Interviewer: What is the target, and where does the binder sit?

Designer: It is a bacterial HigA family addiction module antidote protein, or possibly one domain of it. The site spans helices and loops, mixing hydrophobic side chains with charged and polar ones.

Interviewer: The target sequence is: MSIPNIHKREIPPTHPGEMLREDFMPDYHLPPTSLASALGVSRQTVHDLLKEKRAVTPLMALRLSRLFGNSPEFWSRAQQSRNLWESERQYFNDLDHIHPLTPQY

The starting minibinder, 63 residues long, is: MPPGFRGKVYQLIDDYMKGKDGDITEEEIEEFLEEVRQIAEDHGVPLSDKLLKRFYVYLLILL

A model of the two together, with the target as the first chain:
């Protein structure tokens, strides 16, 4: 089986909210109100997370890890990858002026 | 209650993250994909190329 030819920066990293909405909650038949109760957070916090309007903070990563059983690093790395992709696109013009250094031997 | 198909795949990804000592090799990627196929077979889930690519992307994002 061949490995897909994917350039990391050409495909938006999946937002943790999408992972949660599309991949985690369905396995447990978990509606948003039940998720809020299970995590011990407000329904608005869950709504914003699932709409991808709220980032996964370290505390939220710990809450999600306890609930779903994967590591907090799973959630934190997913969020970091998304943050970097978004920032690179948002600030491309600013960043384009920064050039790599050439080592001096 | 044991996790379903997607939960097992995410546990597998988490195991790769915890066991990683360096850059993931092509051989390790192929092993991951074969393990995903086995999980899908065990759960009776048809594994499309689109779904497999999605988990491959998740592995790359998280490692």
């Amino acid at each position: 089986m061949s490995i897909p030819n994917i350039h990391k920066r050409e495909i938006p990293p999946t937002h943790p909210g999408e992972m949660l909405r599309e991949d985690f909650m369905p396995d447990y038949h978990l509606p948003p109100t039940s998720l809020a109760s299970a995590l011990g957070v407000s329904r608005q916090t869950v709504h914003d997370l699932l709409k991808e309007k709220r980032a996964v903070t370290p505390l939220m990563a710990l809450r999600l890890s306890r609930l779903f059983g994967n590591s907090p690093e799973f959630w934190s790395r997913a969020q970091q990858s998304r943050n970097l992709w978004e920032s690179e696109r948002q600030y491309f013009n600013d960043l384009d002026h920064i050039h790599p250094l050439t080592p001096q031997y | 209650m044991p996790p379903g198909f997607r939960g097992k795949v995410y546990q597998l990804i988490d195991d790769y993250m915890k066991g990683k000592d360096g850059d993931i090799t092509e051989e390790e990627i192929e092993e991951f994909l074969e393990e995903v196929r086995q999980i899908a077979e065990d759960h009776g889930v048809p594994l499309s190329d689109k779904l497999l690519k999605r988990f491959y992307v998740y592995l790359l994002i998280l490692l």

What kind of evidence do we have?

Designer: Every structure and outcome here is a computed prediction, untested by experiment. Mutations are always in the binder, and each design is compared with its parent, the best design so far.

Interviewer: How do proline 3 to aspartate, lysine 53 to arginine and arginine 54 to glutamate change affinity?

Designer: They probably lower it, so the parent stays. Binder Arg54 forms a salt bridge with target Asp23, which glutamate could repel. That is only an inference, since the mutant cannot be placed reliably.

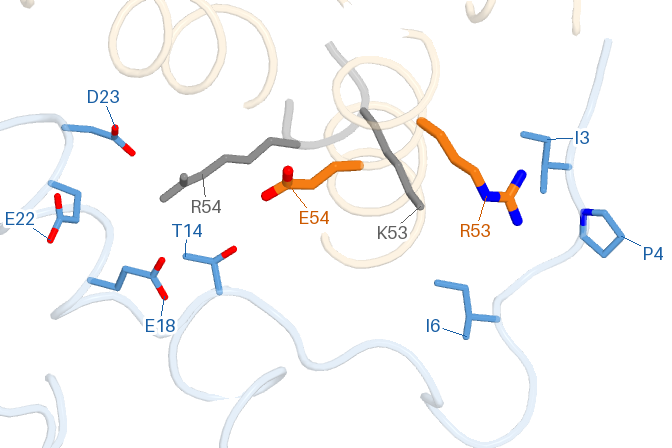
Lysine 53 to arginine and arginine 54 to glutamate near target Ile6 and Asp23, with old side chains gray, new ones orange and target residues blue. The close-ups each come from a single predicted structure, whose polar contacts are dashed; the discussion ignores those that don't recur across predictions.

Interviewer: Is tyrosine 56 to glutamate with leucine 62 to isoleucine a gain or a loss?

Designer: Seemingly neither, and neither is kept. The parent's Tyr56 rests on target Ile3, Pro4 and Ile6, and its Leu62 on target Phe74, Arg77 and Ala78. The mutant's placement is too uncertain to explain the tie.

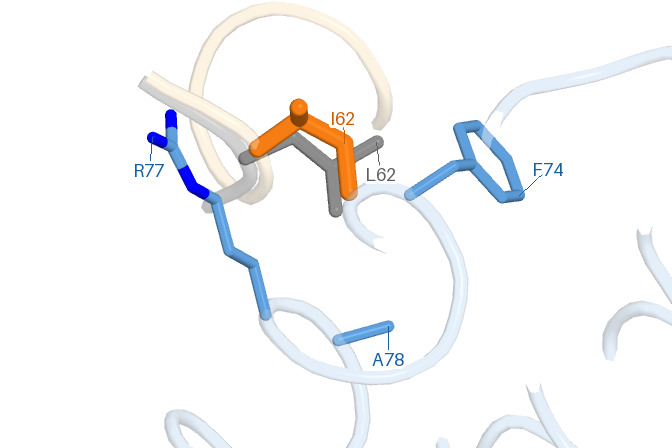
Leucine 62 to isoleucine, with target Phe74, Arg77 and Ala78.

Interviewer: Does valine 57 to histidine with leucine 62 to isoleucine do anything to binding?

Designer: Yes, it strengthens predicted binding, and both carry forward. Where valine touched target Ile6, histidine meets Ile11 and hydrogen-bonds to the Pro12 backbone, possibly anchoring the binder's third helix. Binder Ile62 retains target Phe74 and Ala78.

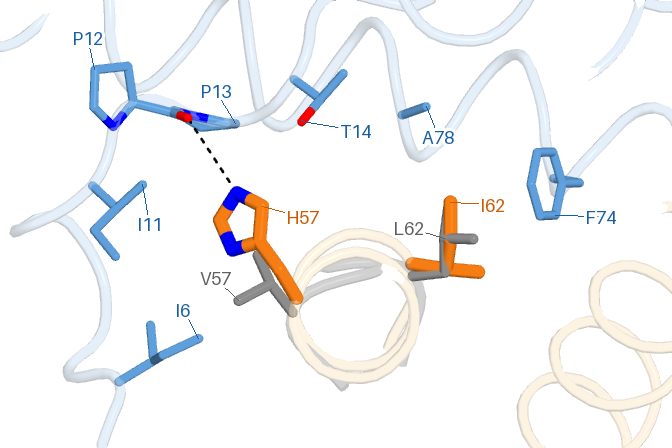
Valine 57 to histidine and leucine 62 to isoleucine, with target Ile11, Pro12 and Phe74.

Interviewer: If I introduce glycine 4 to proline and glycine 7 to histidine, does binding go down?

Designer: No, it is predicted to hold steady, and the parent stays. Both glycines lie by target Asp27. Proline adds contact with target Tyr28, and histidine hydrogen-bonds to Tyr28 and the Phe68 backbone, without evident benefit.

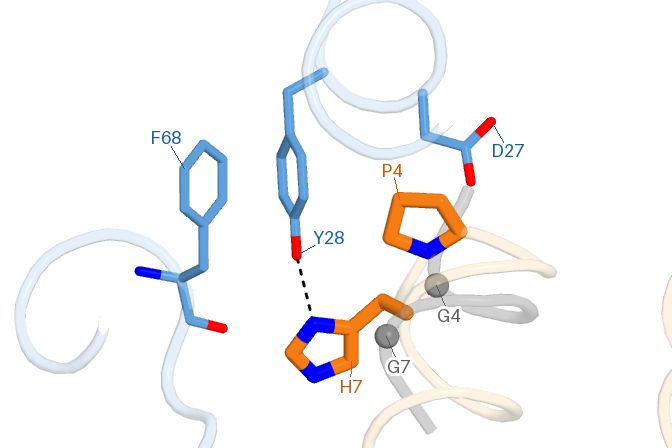
Glycine 4 to proline and glycine 7 to histidine, with target Asp27, Tyr28 and Phe68.

Interviewer: Suppose arginine 6 to histidine and tyrosine 58 to isoleucine were present. Would the binder be poorer?

Designer: No, a far better one by prediction, and it becomes the parent. Position 6 trades a salt bridge with target Asp23 for a side-chain hydrogen bond to Asp27. Position 58 gives up target Thr14 and Asp23 but keeps Met19, which binder Tyr10 now reaches too. A smaller hydrophobic residue may let the helices settle closer, though neither mutation is isolated.

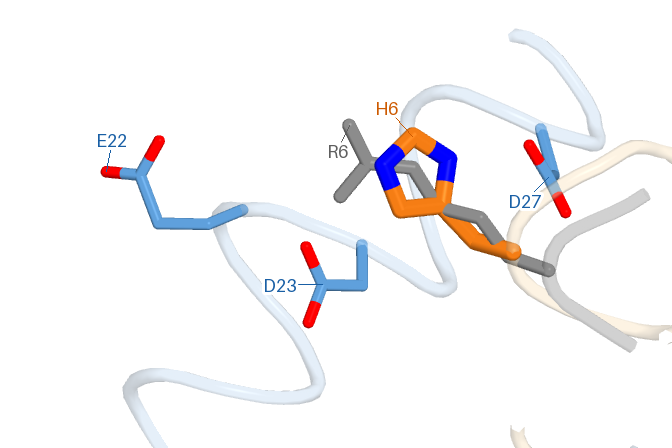
Arginine 6 to histidine, with target Glu22, Asp23 and Asp27.

Interviewer: Classify binding after glycine 7 to histidine and methionine 17 to leucine: increased, decreased or unchanged?

Designer: Decreased, as modelled, so both are dropped. Histidine gains target Tyr28, but position 17 loses target Phe74 while keeping Glu73 and Arg77. Poorer cover of that aromatic ring may be the cost.

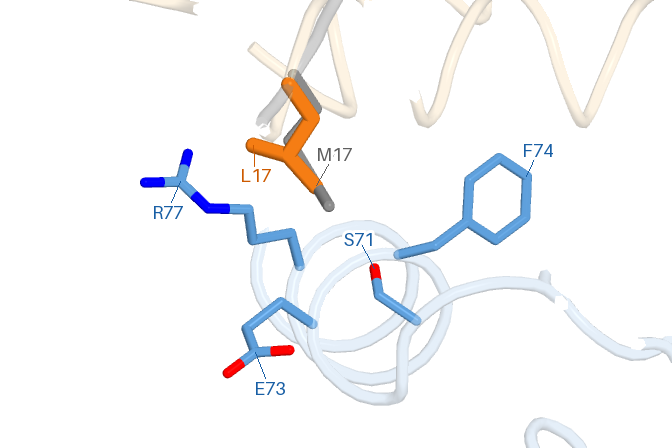
Methionine 17 to leucine, with target Glu73, Phe74 and Arg77.

Interviewer: How do glycine 4 to lysine, isoleucine 13 to glutamate, aspartate 14 to threonine and tyrosine 56 to leucine change affinity?

Designer: They probably lower it sharply, and the parent stays. Glutamate loses isoleucine's contact with target Phe74, threonine loses aspartate's hydrogen bonds to target Ser71, and the binder shifts. Those first-helix losses plausibly outweigh lysine's new contact with target Tyr28.

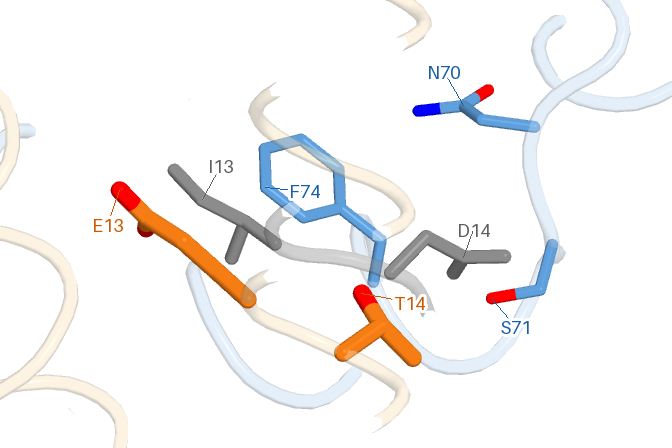
Isoleucine 13 to glutamate and aspartate 14 to threonine, with target Asn70, Ser71 and Phe74.

Interviewer: Are glycine 7 to histidine, glutamine 11 to methionine and lysine 18 to glutamine a gain or a loss?

Designer: Seemingly a wash, so none is kept. Histidine nestles among target Phe24, Tyr28 and Phe68. Positions 11 and 18 previously only grazed the target; now methionine lies on its Gly69 and Asn70, and glutamine hydrogen-bonds to its Ser71. The added contacts leave the tie unexplained.

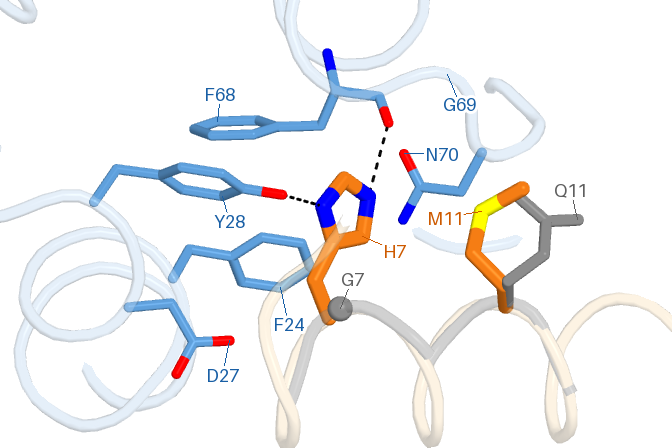
Glycine 7 to histidine and glutamine 11 to methionine, with target Tyr28, Phe68 and Asn70.

Interviewer: Do glycine 4 to proline, glycine 7 to histidine, glutamine 11 to methionine and arginine 54 to lysine do anything?

Designer: Yes, they strengthen predicted binding, and all carry forward. Histidine and methionine make the contacts just described, while proline rests on target Asp27 and Tyr28. Lysine keeps arginine's salt bridge to target Asp23 but not to Glu18. Replacing glycines may also stiffen the binder, but that pair alone was neutral, so credit goes to the combination.

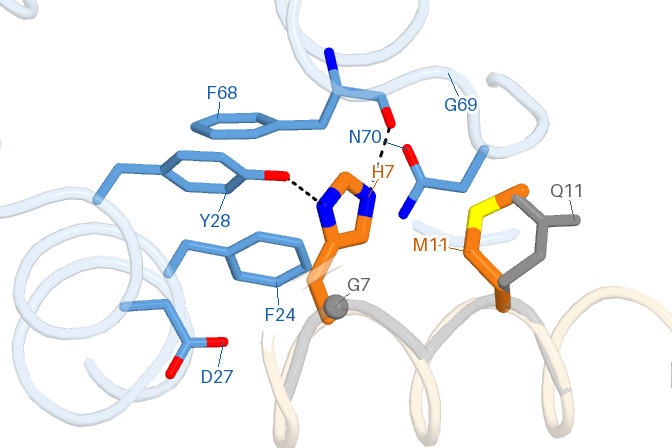
Glycine 7 to histidine and glutamine 11 to methionine, with target Phe24, Tyr28 and Gly69.

Interviewer: If I introduce isoleucine 29 to valine, isoleucine 61 to alanine and leucine 63 to valine, does binding drop?

Designer: No, it is expected to hold, and the parent stays. Position 29 loses target Ile3, and position 61 loses target Pro13 and Thr14. Alanine preserves the backbone hydrogen bond to target Ser81, which may matter more than bulk here.

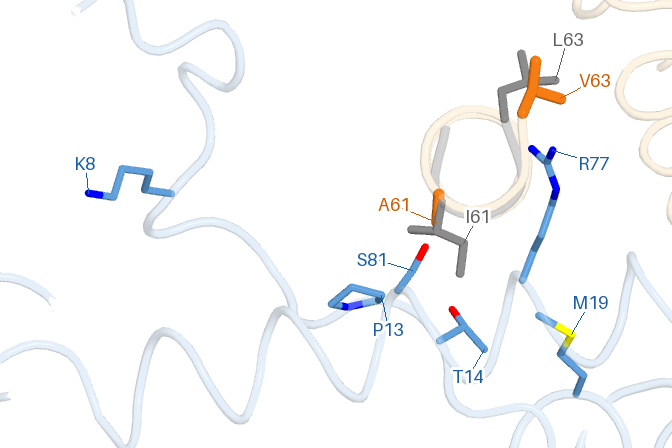
Isoleucine 61 to alanine and leucine 63 to valine, with target Pro13, Arg77 and Ser81.

Interviewer: Suppose methionine 17 to leucine accompanied isoleucine 61 to alanine. A poorer binder?

Designer: No, probably about as good, and neither is kept. Leucine loses target Phe74 and alanine loses target Pro13 and Thr14. A new backbone hydrogen bond from binder Leu63 to target Arg77 may compensate.

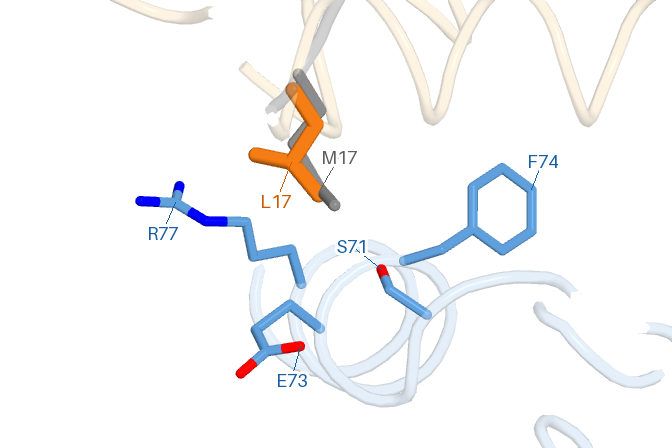
Methionine 17 to leucine, beside target Glu73, Phe74 and Arg77.

Interviewer: How would you classify binding with methionine 17 to phenylalanine and lysine 18 to leucine?

Designer: Decreased, by prediction, so the parent stays. Leucine settles against target Ser71, but both position 17 and binder Ile13 lose target Phe74. A rigid ring may fit there less well than flexible methionine.

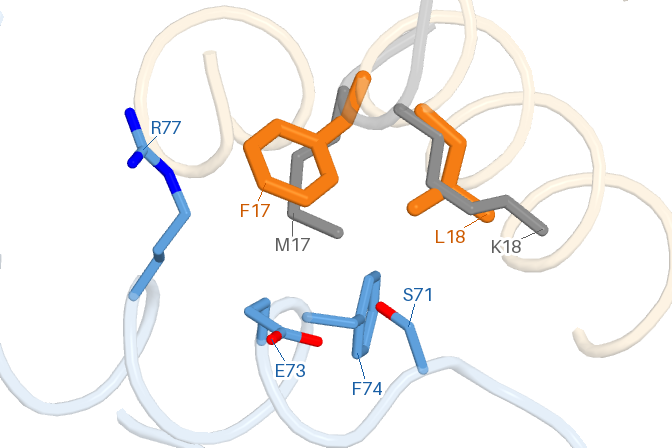
Methionine 17 to phenylalanine and lysine 18 to leucine, with target Ser71 and Phe74.

Interviewer: How do methionine 17 to leucine, aspartate 23 to asparagine and proline 46 to glutamate change affinity?

Designer: They probably lower it, and none is kept. Leucine retains methionine's partners, and neither loop position touches the target steadily. Binder His57 loses its bond to target Pro12, but the mutated residues' contacts offer no explanation.

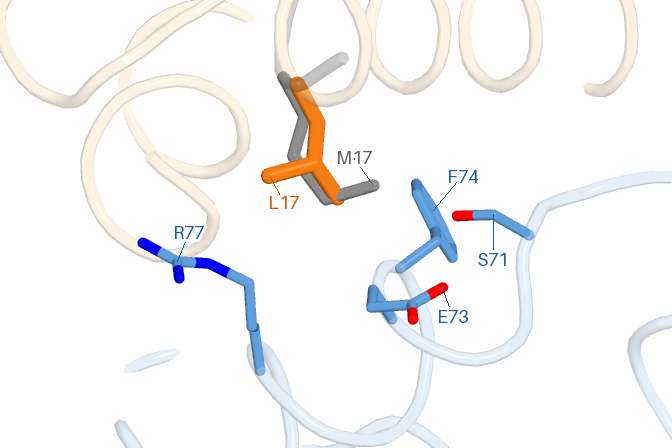
Methionine 17 to leucine, with target Ser71, Glu73, Phe74 and Arg77.

Interviewer: Are aspartate 14 to serine, lysine 53 to methionine, isoleucine 58 to tyrosine and leucine 63 to tyrosine a gain or a loss?

Designer: Seemingly a large loss, so the parent stays. Of aspartate's contacts with target Asn70, Ser71 and Phe74, serine keeps only the bond to the Ser71 backbone. Binder Tyr58 bonds to target Asp23, but binder Tyr10 loses target Met19, perhaps through crowding.

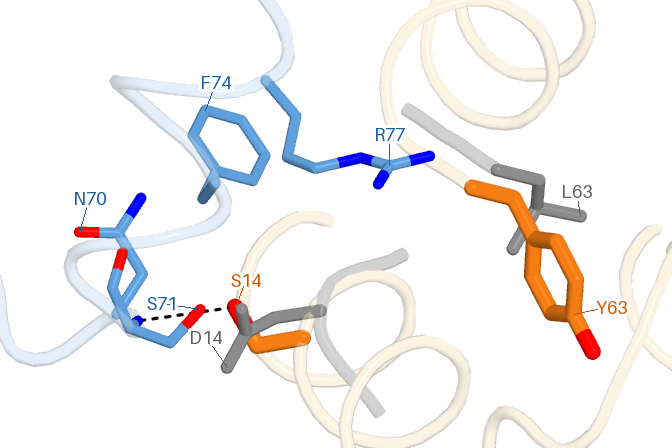
Aspartate 14 to serine and leucine 63 to tyrosine, with target Ser71, Phe74 and Arg77.

Interviewer: Do proline 3 to leucine, methionine 17 to leucine and leucine 60 to lysine affect binding at all?

Designer: Yes, they strengthen it in the predictions, and all carry forward. Position 17 keeps target Glu73, Phe74 and Arg77, and position 3 still only brushes target Tyr28. Position 60 loses a backbone bond to target Lys8, while binder Leu63 gains one to target Arg77. These contacts do not clearly explain the gain.

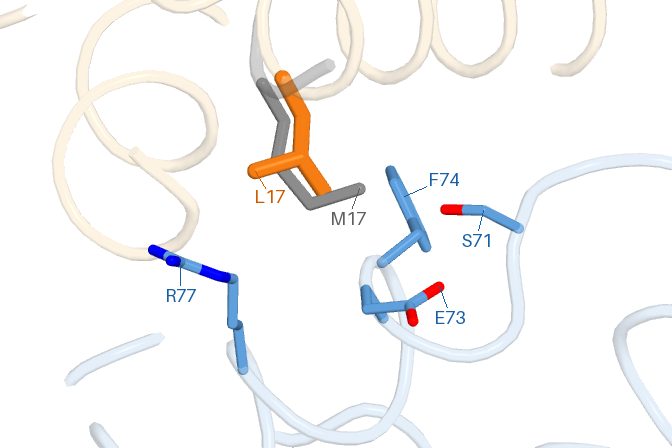
Methionine 17 to leucine, near target Glu73, Phe74 and Arg77.

Interviewer: If I introduce methionine 11 to asparagine, leucine 17 to tyrosine, lysine 20 to leucine and isoleucine 58 to asparagine, does binding go down?

Designer: Yes, predicted binding drops steeply, and the parent stays. Position 11 largely leaves target Gly69 and Asn70, tyrosine loses target Phe74, and position 58 swaps hydrophobic contact with target Met19 for a hydrogen bond to Thr14. Removing a positive charge near target Arg77 apparently cannot compensate.

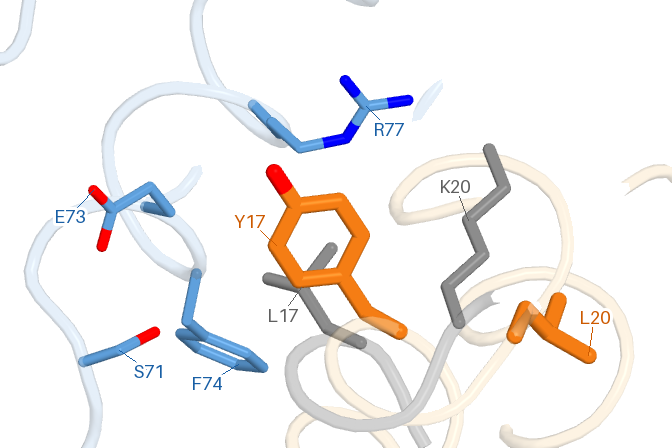
Leucine 17 to tyrosine and lysine 20 to leucine, with target Phe74 and Arg77.

Interviewer: Suppose we had leucine 17 to glutamate, isoleucine 58 to threonine, isoleucine 61 to valine and leucine 63 to tyrosine. A poorer binder?

Designer: Yes, far poorer as modelled, so none is kept. Glutamate forms a salt bridge with target Arg77 but loses Glu73 and Phe74. Threonine and valine give up close contact with the target's Pro13, Thr14 and Met19 patch. Lost hydrophobic packing is a likely cause.

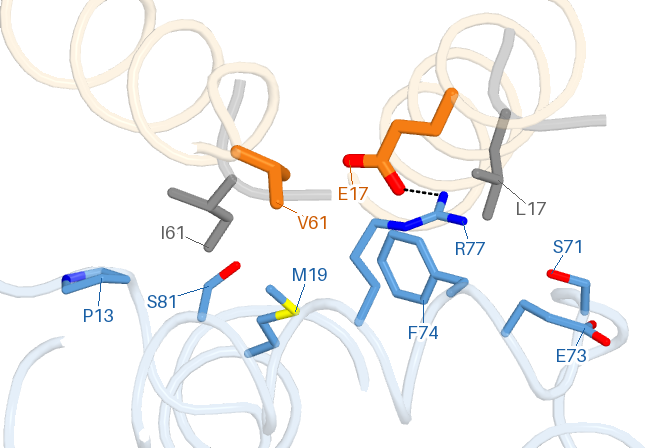
Leucine 17 to glutamate and isoleucine 61 to valine, with target Pro13, Phe74 and Arg77.

Interviewer: Which design is best overall?

Designer: The current parent, with a confidently modelled interface and far better predicted binding than the start. It carries Leu3, Pro4, His6, His7, Met11, Leu17, Lys54, His57, Ile58, Lys60 and Ile62: MPLPFHHKVYMLIDDYLKGKDGDITEEEIEEFLEEVRQIAEDHGVPLSDKLLKKFYHILKIIL

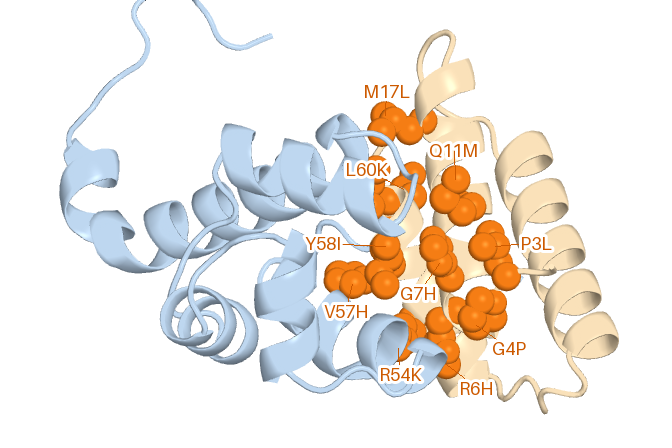
The final complex, with the target pale blue, the binder pale orange and side chains that differ from the start as orange spheres.

Interviewer: What does this target want from a binder?

Designer: The predictions favor hydrophobic cover of target Met19 and Phe74, supplied by binder Tyr10 and aliphatic side chains at 13, 17, 58 and 62. Around that, they favor hydrogen bonds from binder Asp14 to target Ser71, binder His6 to target Asp27, and binder His57 to target Pro12, plus a positive residue at 54 facing target Asp23. Binder Pro4, His7 and Met11 are favored together with Lys54, while position 61 tolerates alanine.

They disfavor designs with acids at binder positions 13, 17 or 54, aromatics at 17, serine or threonine at 14, and tyrosine or small polar residues at 58. Since these mutations all come in groups, each individual preference remains an inference.